A tryptophan sits in a helix of acylphosphatase, next to a strand whose backbone is free to pair with another chain. Together, the helix and strand form the site that a nanobody is modelled against here. Every statement about binding rests on computed structures and outcomes, with nothing measured in a lab.

The target sequence: MIGSHISIYGEVQGSGFRSWAKEESLKLNLSGWARKASDGSIEIFVQGEQESVNSFISLCWDGPSFAHVDDVLAQDGQHDEGLVGFEIY

The starting nanobody: QVQLVESGGGSVQAGGSLRLSCAASGSISSISAMAWFRQAPGKGREGVAVINTGGGKYDAVKGRFTISQDNAKNTLYLQMNSLKPEDTAMYYCAATEFVPIAGYPGVYRVKAYWGQGTQVTVSS

Modelled complex:
């Protein structure tokens, strides 16, 4: 079990990105959260099996169909056993 | 730099099969995952399948498509079975590299490489 903090830059807010992230995380058996950041980015945390986390990060480059992604940053994070499911903030 | 070249697209009748290939070359040792994406006319691009360097797989097309790779040939495959007209799209090969950021341990720029695409057309 590993965690990753992901920052997604571009024309991504208002695109359904957080709902997309929730749907994809559930398909991959990941838990986490997504939020809009004040700088216009989308911030996502996901945790689970390393291969599933890596697959999720790869999918973020496309996201939902109305998003236009310019850059993706990922930072290693710690698994949070208190976090169940996927929350949108 | 990583270059990706797709092949194997074409026209096929509904119910048929196609096998797409993606040859990877260049600085491929740092690639963490490879994937297939598709874009149908008038729609956004969507993920179809992902394969990780550890062999883990994700498949978004409910068991009709199978992603695989041949590490000796640096080639990614997509076996497409039971094709339907709604599978008509430009199919793209993609590769993902986690590039460490100097001075920021544990932080990566996630870099993506894309092929030019190969057209798949499924007629009824």
């Amino acid at each position: 079990m590993i965690g990753s903090h992901i920052s997604i830059y571009g024309e991504v807010q208002g695109s359904g990105f957080r709902s997309w992230a929730k749907e994809e995380s559930l398909k991959l058996n990941l838990s986490g959260w997504a939020r809009k950041a004040s700088d216009g980015s989308i911030e996502i945390f996901v945790q689970g099996e390393q291969e599933s986390v890596n697959s999720f990060i790869s999918l973020c480059w496309d996201g939902p169909s109305f998003a236009h992604v310019d850059d993706v940053l990922a930072q290693d994070g710690q698994h949070d056993e208190g976090l169940v499911g996927f929350e949108i903030y | 730099q990583v270059q990706l070249v797709e092949s194997g697209g074409g026209s096929v009748q509904a119910g048929g099969s196609l096998r797409l290939s993606c040859a990877a070359s260049g600085s491929i040792s740092s690639i963490s995952a490879m994937a297939w994406f598709r874009q149908a006319p008038g729609k956004g691009r969507e993920g179809v399948a992902v394969i990780n360097t550890g062999g883990g797989k994700y498949d978004a097309v409910k068991g009709r498509f199978t992603i695989s790779q041949d590490n000796a040939k640096n080639t990614l495959y997509l076996q497409m079975n039971s094709l339907k007209p709604e599978d008509t799209a430009m199919y793209y090969c993609a590769a993902t590299e986690f590039v460490p950021i100097a001075g920021y341990p544990g932080v990566y720029r996630v870099k993506a490489y894309w092929g030019q695409g190969t057209q798949v057309t499924v007629s009824s």

Numbering is sequential along each chain and follows no antibody scheme. At the start, the binder's CDR3 loop runs beside the target strand from Asp71 to Asp76 and reaches that tryptophan, Trp61. CDR2 lies against the target's helices, and framework residues meet target Asp62. Each trial mutates the current lead, the best binder so far.

## Trial 1: Position 54

Binder Gly54, in CDR2, only grazes target Glu51. What does Gly54→Asn do?

Predicted affinity stays about the same, and the starting design remains the current lead. The asparagine merely brushes target Gln50, probably too lightly to matter.

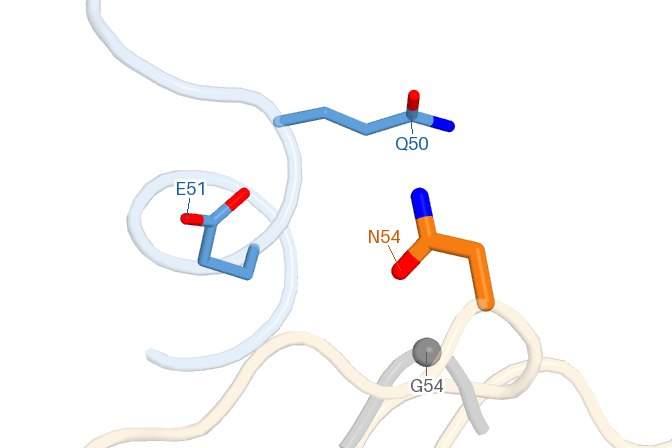
Gly54→Asn, with the old residue in gray, the new side chain in orange, and target Gln50 and Glu51 in blue. Each close-up shows one of several predicted models, with close polar atoms joined by dashes; the discussion ignores those that don't recur across predictions.

## Trial 2: Positions 58 and 110

Binder Tyr58 hydrogen-bonds to target Glu24 and rests against Lys27, Leu28 and Leu59. Binder Val110 nestles against target Ile57 and Val72, its backbone bonding to Trp61 and Val72. How do Tyr58→Val and Val110→Thr fare together?

The variant ranks lower and is dropped. It has no reliable modelled pose. Losing the broad ring or putting a hydroxyl into a nonpolar patch could each be responsible.

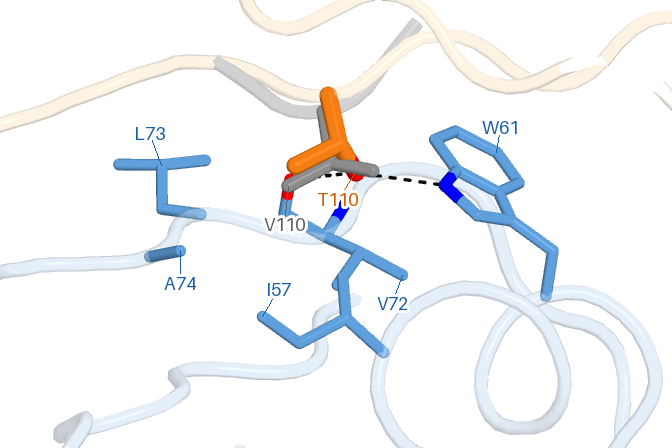
Val110→Thr, with target Ile57, Trp61 and Val72.

## Trial 3: Position 109

Binder Arg109 forms a salt bridge with target Asp71 and lies against Leu73. What follows from Arg109→Pro?

Predicted affinity falls sharply, and the binder cannot be placed with confidence. Proline removes the positive charge and restricts the backbone between two strand-pairing residues, and either effect may hurt. Arg109 stays.

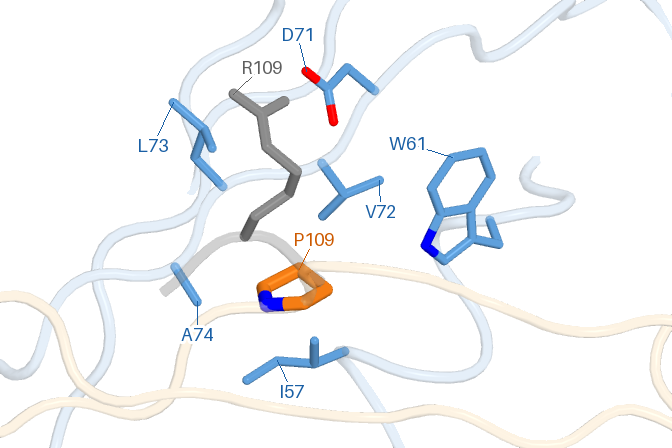
Arg109→Pro laid onto the earlier design's pose, with target Asp71, Val72 and Leu73.

## Trial 4: Positions 104 and 107

In CDR3, Tyr104 has no consistent target contact, while Val107 leans on target Gln75. Where do Tyr104→Arg and Val107→Gly take the design?

It ranks higher and becomes the current lead. Arg104 skims target Gln75, and Gly107 skims Ala74 and Gln75. The backbone of binder Pro105 gains a hydrogen bond to Gln75, while binder Phe37 and Thr96 gain packing against target Leu59 and Ser58, respectively. A more flexible loop may settle better along the strand, but neither mutation can be credited alone.

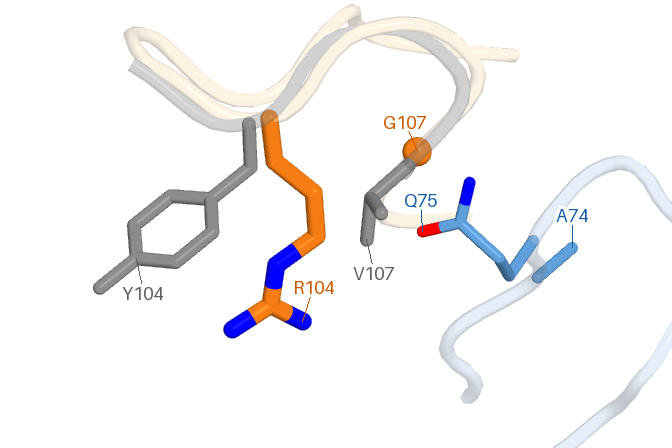
Tyr104→Arg and Val107→Gly, with target Ala74 and Gln75.

## Trial 5: Positions 54, 56 and 104

Binder Gly54 and Gly56 lightly touch target Glu51, as binder Arg104 does target Gln75. What happens with Gly54→Asn, Gly56→Ala and Arg104→Tyr?

Predicted affinity falls, so none is kept. Binder Asn54 hydrogen-bonds to Glu51 and Ala56 presses against it, but Tyr104 finds no steady partner, and binder Asn52 loses its hydrogen bond to target Ser55. The new contacts may not repay the lost ones.

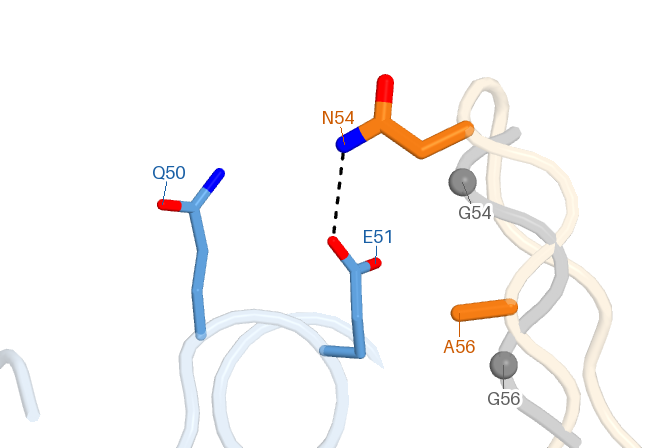
Gly54→Asn and Gly56→Ala, with target Gln50 and Glu51.

## Trial 6: Position 55

Binder Gly55 also sits just within reach of target Glu51. Does Gly55→Val change anything?

The ranking is essentially level, and the current lead stands. Valine makes no lasting contact with the target, which probably leaves its added nonpolar surface unused.

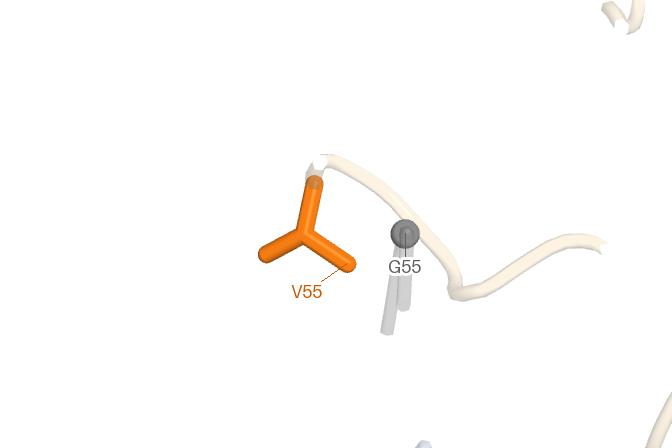
Gly55→Val, with the old binder laid onto the new pose and no target residue close enough to draw.

## Trial 7: Position 111

Binder Lys111 makes only glancing contact with target Trp61. What comes of Lys111→Trp?

This design ranks far lower and is discarded. Aromatic rings can stack, but only with suitable room and geometry. The bulky ring may disturb CDR3, though without a dependable pose the cause is unknown.

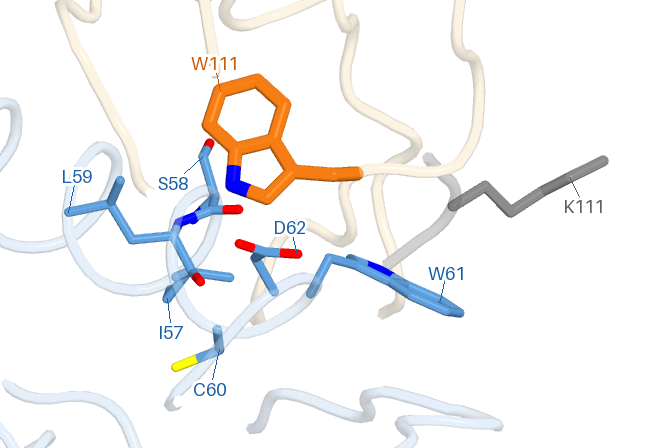
Lys111→Trp laid onto the earlier design's pose, with target Ile57 through Asp62.

## Trial 8: Positions 55, 56 and 108

Binder Gly55 and Gly56 graze target Glu51, and binder Tyr108 pairs backbone to backbone with target Ala74. How does the design respond to Gly55→Tyr, Gly56→Tyr and Tyr108→Glu?

Its predicted affinity falls, and the set is dropped. Neither new tyrosine engages the target steadily, and Glu108 keeps the backbone bond, so the contacts do not explain the loss. A less flexible CDR2 or a negative charge near target Asp76 might contribute.

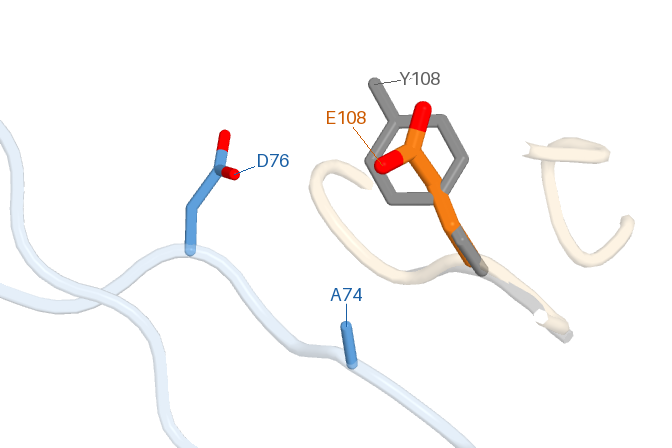
Tyr108→Glu, with target Ala74 and Asp76.

## Trial 9: Positions 50, 98 and 108

Binder Val50 sits against target Ser55 and Leu59, and binder Phe98 against target Asn54 and Ile57. Binder Tyr108 holds its backbone bond to target Ala74. What about Val50→Phe, Phe98→Glu and Tyr108→Pro?

Predicted affinity falls steeply, leaving the current lead in place. No trustworthy pose emerges, and each mutation is a suspect. Phenylalanine may crowd the helix, glutamate puts a charge where a ring met isoleucine, and proline lacks the amide hydrogen used in strand pairing.

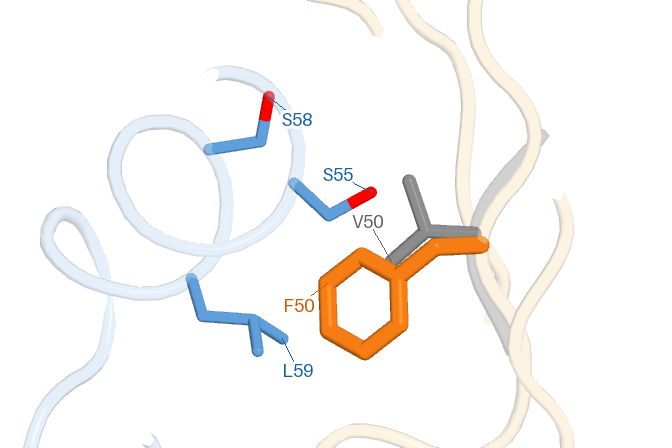
Val50→Phe laid onto the earlier design's pose, with target Ser55, Ser58 and Leu59.

## Trial 10: Positions 96 and 108

Binder Thr96 both touches and hydrogen-bonds to target Ser58, while binder Tyr108 meets target Ala74 through its backbone. What is the effect of Thr96→Val with Tyr108→Val?

The variant ranks about even with the current lead and is not adopted. Val96 gives up the hydrogen bond but keeps the packing. Val108 retains the backbone bond and adds packing against Ala74. Either both changes are mild or they offset each other.

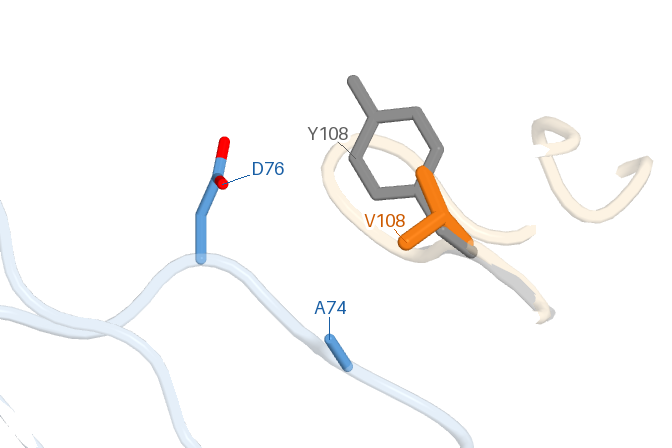
Tyr108→Val, with target Ala74 and Asp76.

## Trial 11: Positions 33, 53 and 96

Binder Ala33, in CDR1, scarcely reaches target Ser58, the hydrogen-bond partner of binder Thr96. Binder Thr53 has no regular target contact. How do Ala33→Ile, Thr53→Ser and Thr96→Val turn out?

Predicted affinity rises, and all three enter the current lead. Ile33 fits against target Asn54 and Ser58, Val96 rests on Ser58 without the hydrogen bond, and Ser53 remains unengaged. Fuller packing against the helix is a plausible reason, though this trial does not separate the mutations.

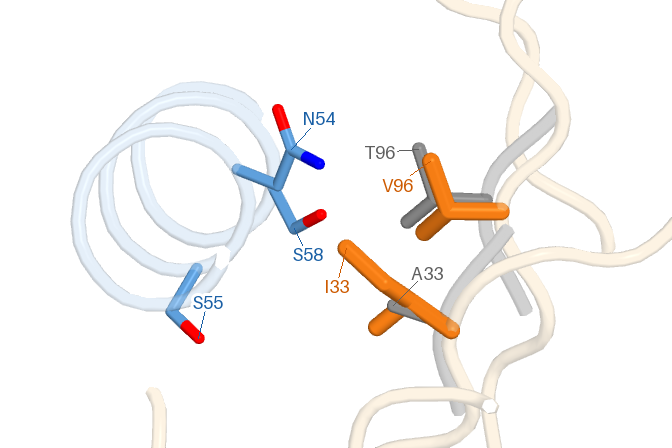
Ala33→Ile and Thr96→Val, with target Asn54, Ser55 and Ser58.

## Trial 12: Position 110

Binder Val110 contacts target Ile57 and Val72, with backbone bonds to Trp61 and Val72. What does the extra carbon of Val110→Leu do?

The design ranks lower, so valine stays. Leucine keeps the contacts with Ile57 and Val72 and now leans on Trp61, but the backbone bond to Trp61 disappears. Binder Arg109 also gains packing against target Asp71. The longer side chain may nudge the backbone out of position, at a cost that extra packing does not cover.

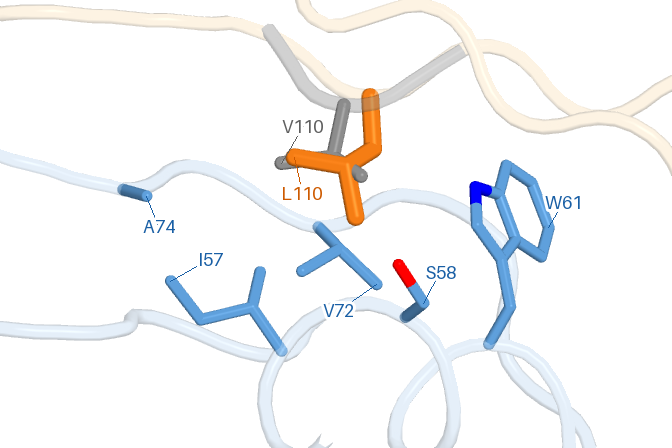
Val110→Leu, with target Ile57, Trp61 and Val72.

## Trial 13: Positions 106 and 109

The backbone of binder Gly106 hydrogen-bonds to target Gln75 and Asp76. Binder Arg109 pairs with target Asp71 and lies along Leu73. What results from Gly106→Asp and Arg109→Met?

Predicted affinity falls a long way, and both are rejected. Asp106 keeps the backbone bond to Asp76 but loses the one to Gln75, and it brings two negative charges close together. Met109 still touches Leu73 but cannot form the salt bridge. Binder Val50, Tyr58 and Val96 also lose packing contacts. Both mutations probably make a poorer match for this acidic strand.

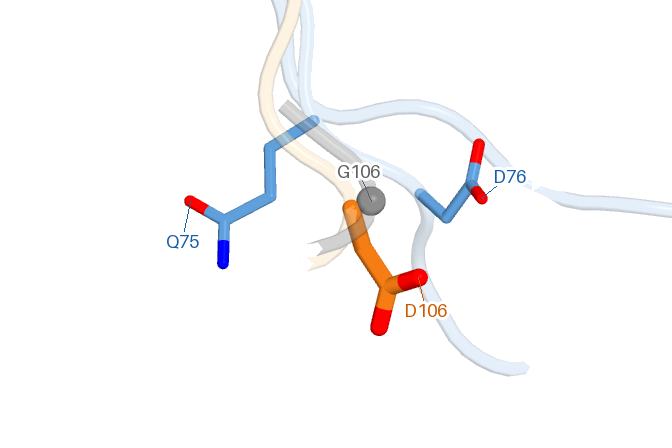
Gly106→Asp, with target Gln75 and Asp76.

## Trial 14: Positions 106, 108 and 112

Binder Gly106 and Tyr108 make backbone bonds along target Ala74 to Asp76, and binder Ala112 rests on target Trp61. Where do Gly106→Trp, Tyr108→Met and Ala112→Ile leave the design?

It ranks far lower and goes no further. Its pose is too uncertain to show contacts. Added bulk at 106 or 112 may keep CDR3 from lying close to the target, but no single mutation can be blamed.

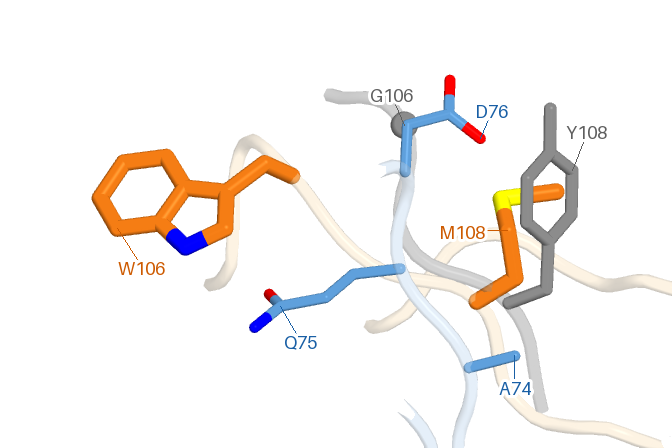
Gly106→Trp and Tyr108→Met, with target Ala74, Gln75 and Asp76.

## Trial 15: Positions 50, 58 and 107

Binder Val50 touches target Ser55 and Leu59, and binder Tyr58 spans target Glu24, Lys27, Leu28 and Leu59. Binder Gly107 brushes target Ala74 and Gln75. What do Val50→Thr, Tyr58→His and Gly107→Arg bring?

Predicted affinity falls, and the current lead holds. Thr50 hydrogen-bonds to Ser55 and still meets Leu59. His58 contacts target Leu28, Ser52 and Ser55, with no bond to Glu24. Arg107 lies against Gln75, but binder Arg104, Pro105 and Gly106 all lose their hydrogen bonds to that glutamine. Those lost bonds may outweigh the new contacts.

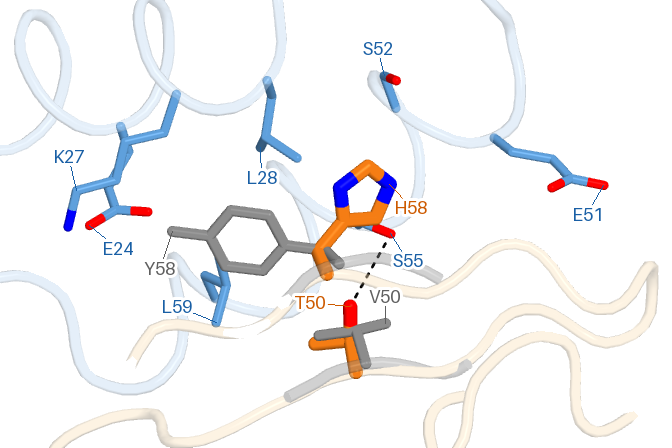
Val50→Thr and Tyr58→His, with target Glu24, Leu28, Ser52, Ser55 and Leu59.

## Trial 16: Position 106

Binder Gly106 holds target Gln75 and Asp76 through its backbone alone. How does the uncharged mutation Gly106→Asn fare?

It ranks lower, and glycine is retained. Asparagine preserves those bonds and adds packing against Asp76, yet binder Val50 loses contact with target Leu59, and binder Tyr58 with target Lys27. The Asp106 variant loses these too, suggesting that a side chain here shifts how the whole nanobody sits.

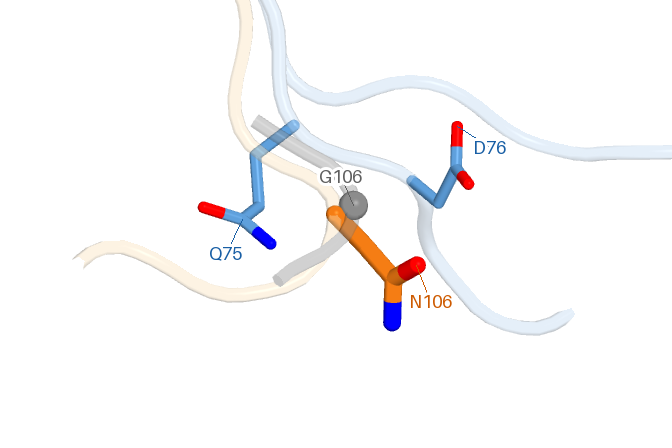
Gly106→Asn, with target Gln75 and Asp76.

## Trial 17: Position 33

Binder Ile33 lies against target Asn54 and Ser58. What happens when Ile33→Val trims it by one carbon?

Predicted affinity rises, making this the current lead. Valine touches the same residues, so the contacts alone do not explain the gain. It may simply fit the space beside the helix with less strain.

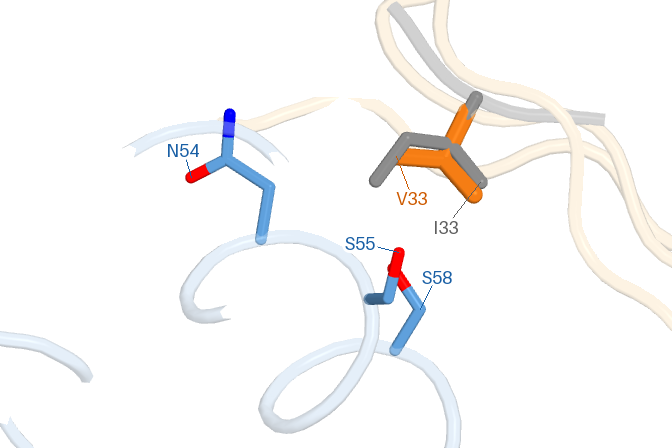
Ile33→Val, with target Asn54, Ser55 and Ser58.

## Trial 18: Position 58

In the current lead, binder Tyr58 rests only on target Leu28. What does Tyr58→Arg do?

The variant ranks far lower, so tyrosine stays. Arginine loses the Leu28 contact, only grazes target Lys27, and forms no salt bridge with target Glu24. A flexible, positive side chain is probably a poor substitute for a broad ring beside leucine and lysine.

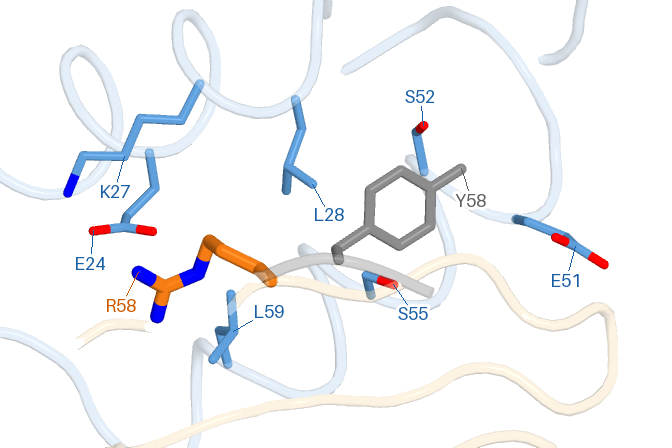
Tyr58→Arg, with target Glu24, Lys27 and Leu28.

## Trial 19: Position 112

Binder Ala112 sits against target Trp61. What follows when Ala112→Gly removes its methyl group?

Predicted affinity holds roughly steady, and the current lead is unchanged. Glycine hardly reaches Trp61, but binder Trp114 now meets target Trp61 and Asp62. Binder Val33, Arg45 and Val50 lose packing against target Asn54, Asp62 and Leu59, respectively. The gains and losses appear to balance.

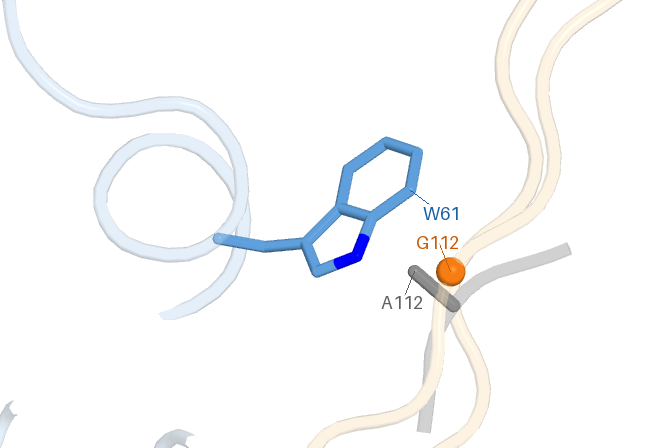
Ala112→Gly, with target Trp61.

## What this target wants

The best design is the one from trial 17, which ranks far higher than the start and has a confidently predicted interface. It carries Ala33→Val, Thr53→Ser, Thr96→Val, Tyr104→Arg and Val107→Gly.

Its sequence: QVQLVESGGGSVQAGGSLRLSCAASGSISSISVMAWFRQAPGKGREGVAVINSGGGKYDAVKGRFTISQDNAKNTLYLQMNSLKPEDTAMYYCAAVEFVPIAGRPGGYRVKAYWGQGTQVTVSS

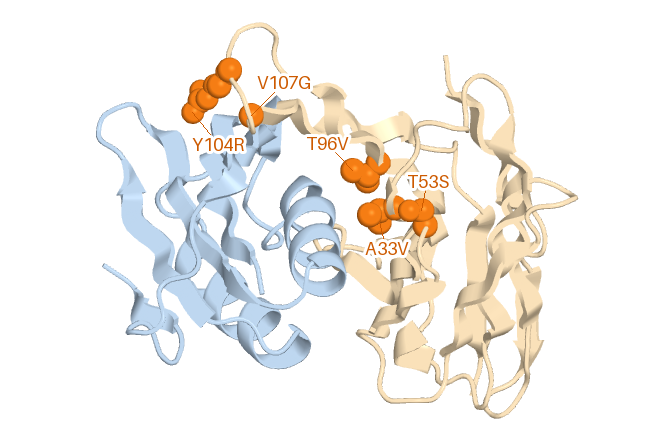
The whole final complex, with the target in pale blue, the binder in pale orange, and side chains that differ from the start as orange spheres.

Along the target strand, the predictions favor backbone pairing, with binder positions 106, 108 and 110 bonding to target Asp76, Ala74 and Val72. They prefer glycine at 106, arginine at 109 opposite target Asp71, and a compact, nonpolar valine at 110. Binder Arg104 and Gly107 are favored as a pair, in a loop that hydrogen-bonds to target Gln75. Position 108 appears to accept valine as well as tyrosine, and either alanine or glycine suits 112, beside target Trp61.

Against the helices, the predictions favor modest nonpolar side chains, with valines at binder positions 33, 50 and 96, though only 33 is tested alone. The best design also keeps aromatic rings, with binder Tyr58 on target Leu28 and binder Phe98 on target Asn54 and Ile57. Polar contacts complete the surface: binder Asn52 bonds to target Glu51 and Ser55, and binder Arg45 forms a salt bridge with target Asp62.

The predictions disfavor designs with proline or negative charge in the strand-pairing stretch, extra bulk at binder positions 106, 110 or 111, or a replacement for Tyr58, although some of that evidence comes from combined mutations. Adding side chains at binder positions 54 to 56 brings no predicted gain. Several lower-ranked variants add a contact while losing others, so the predictions favor side chains that fill the available space and leave the backbone hydrogen bonds intact.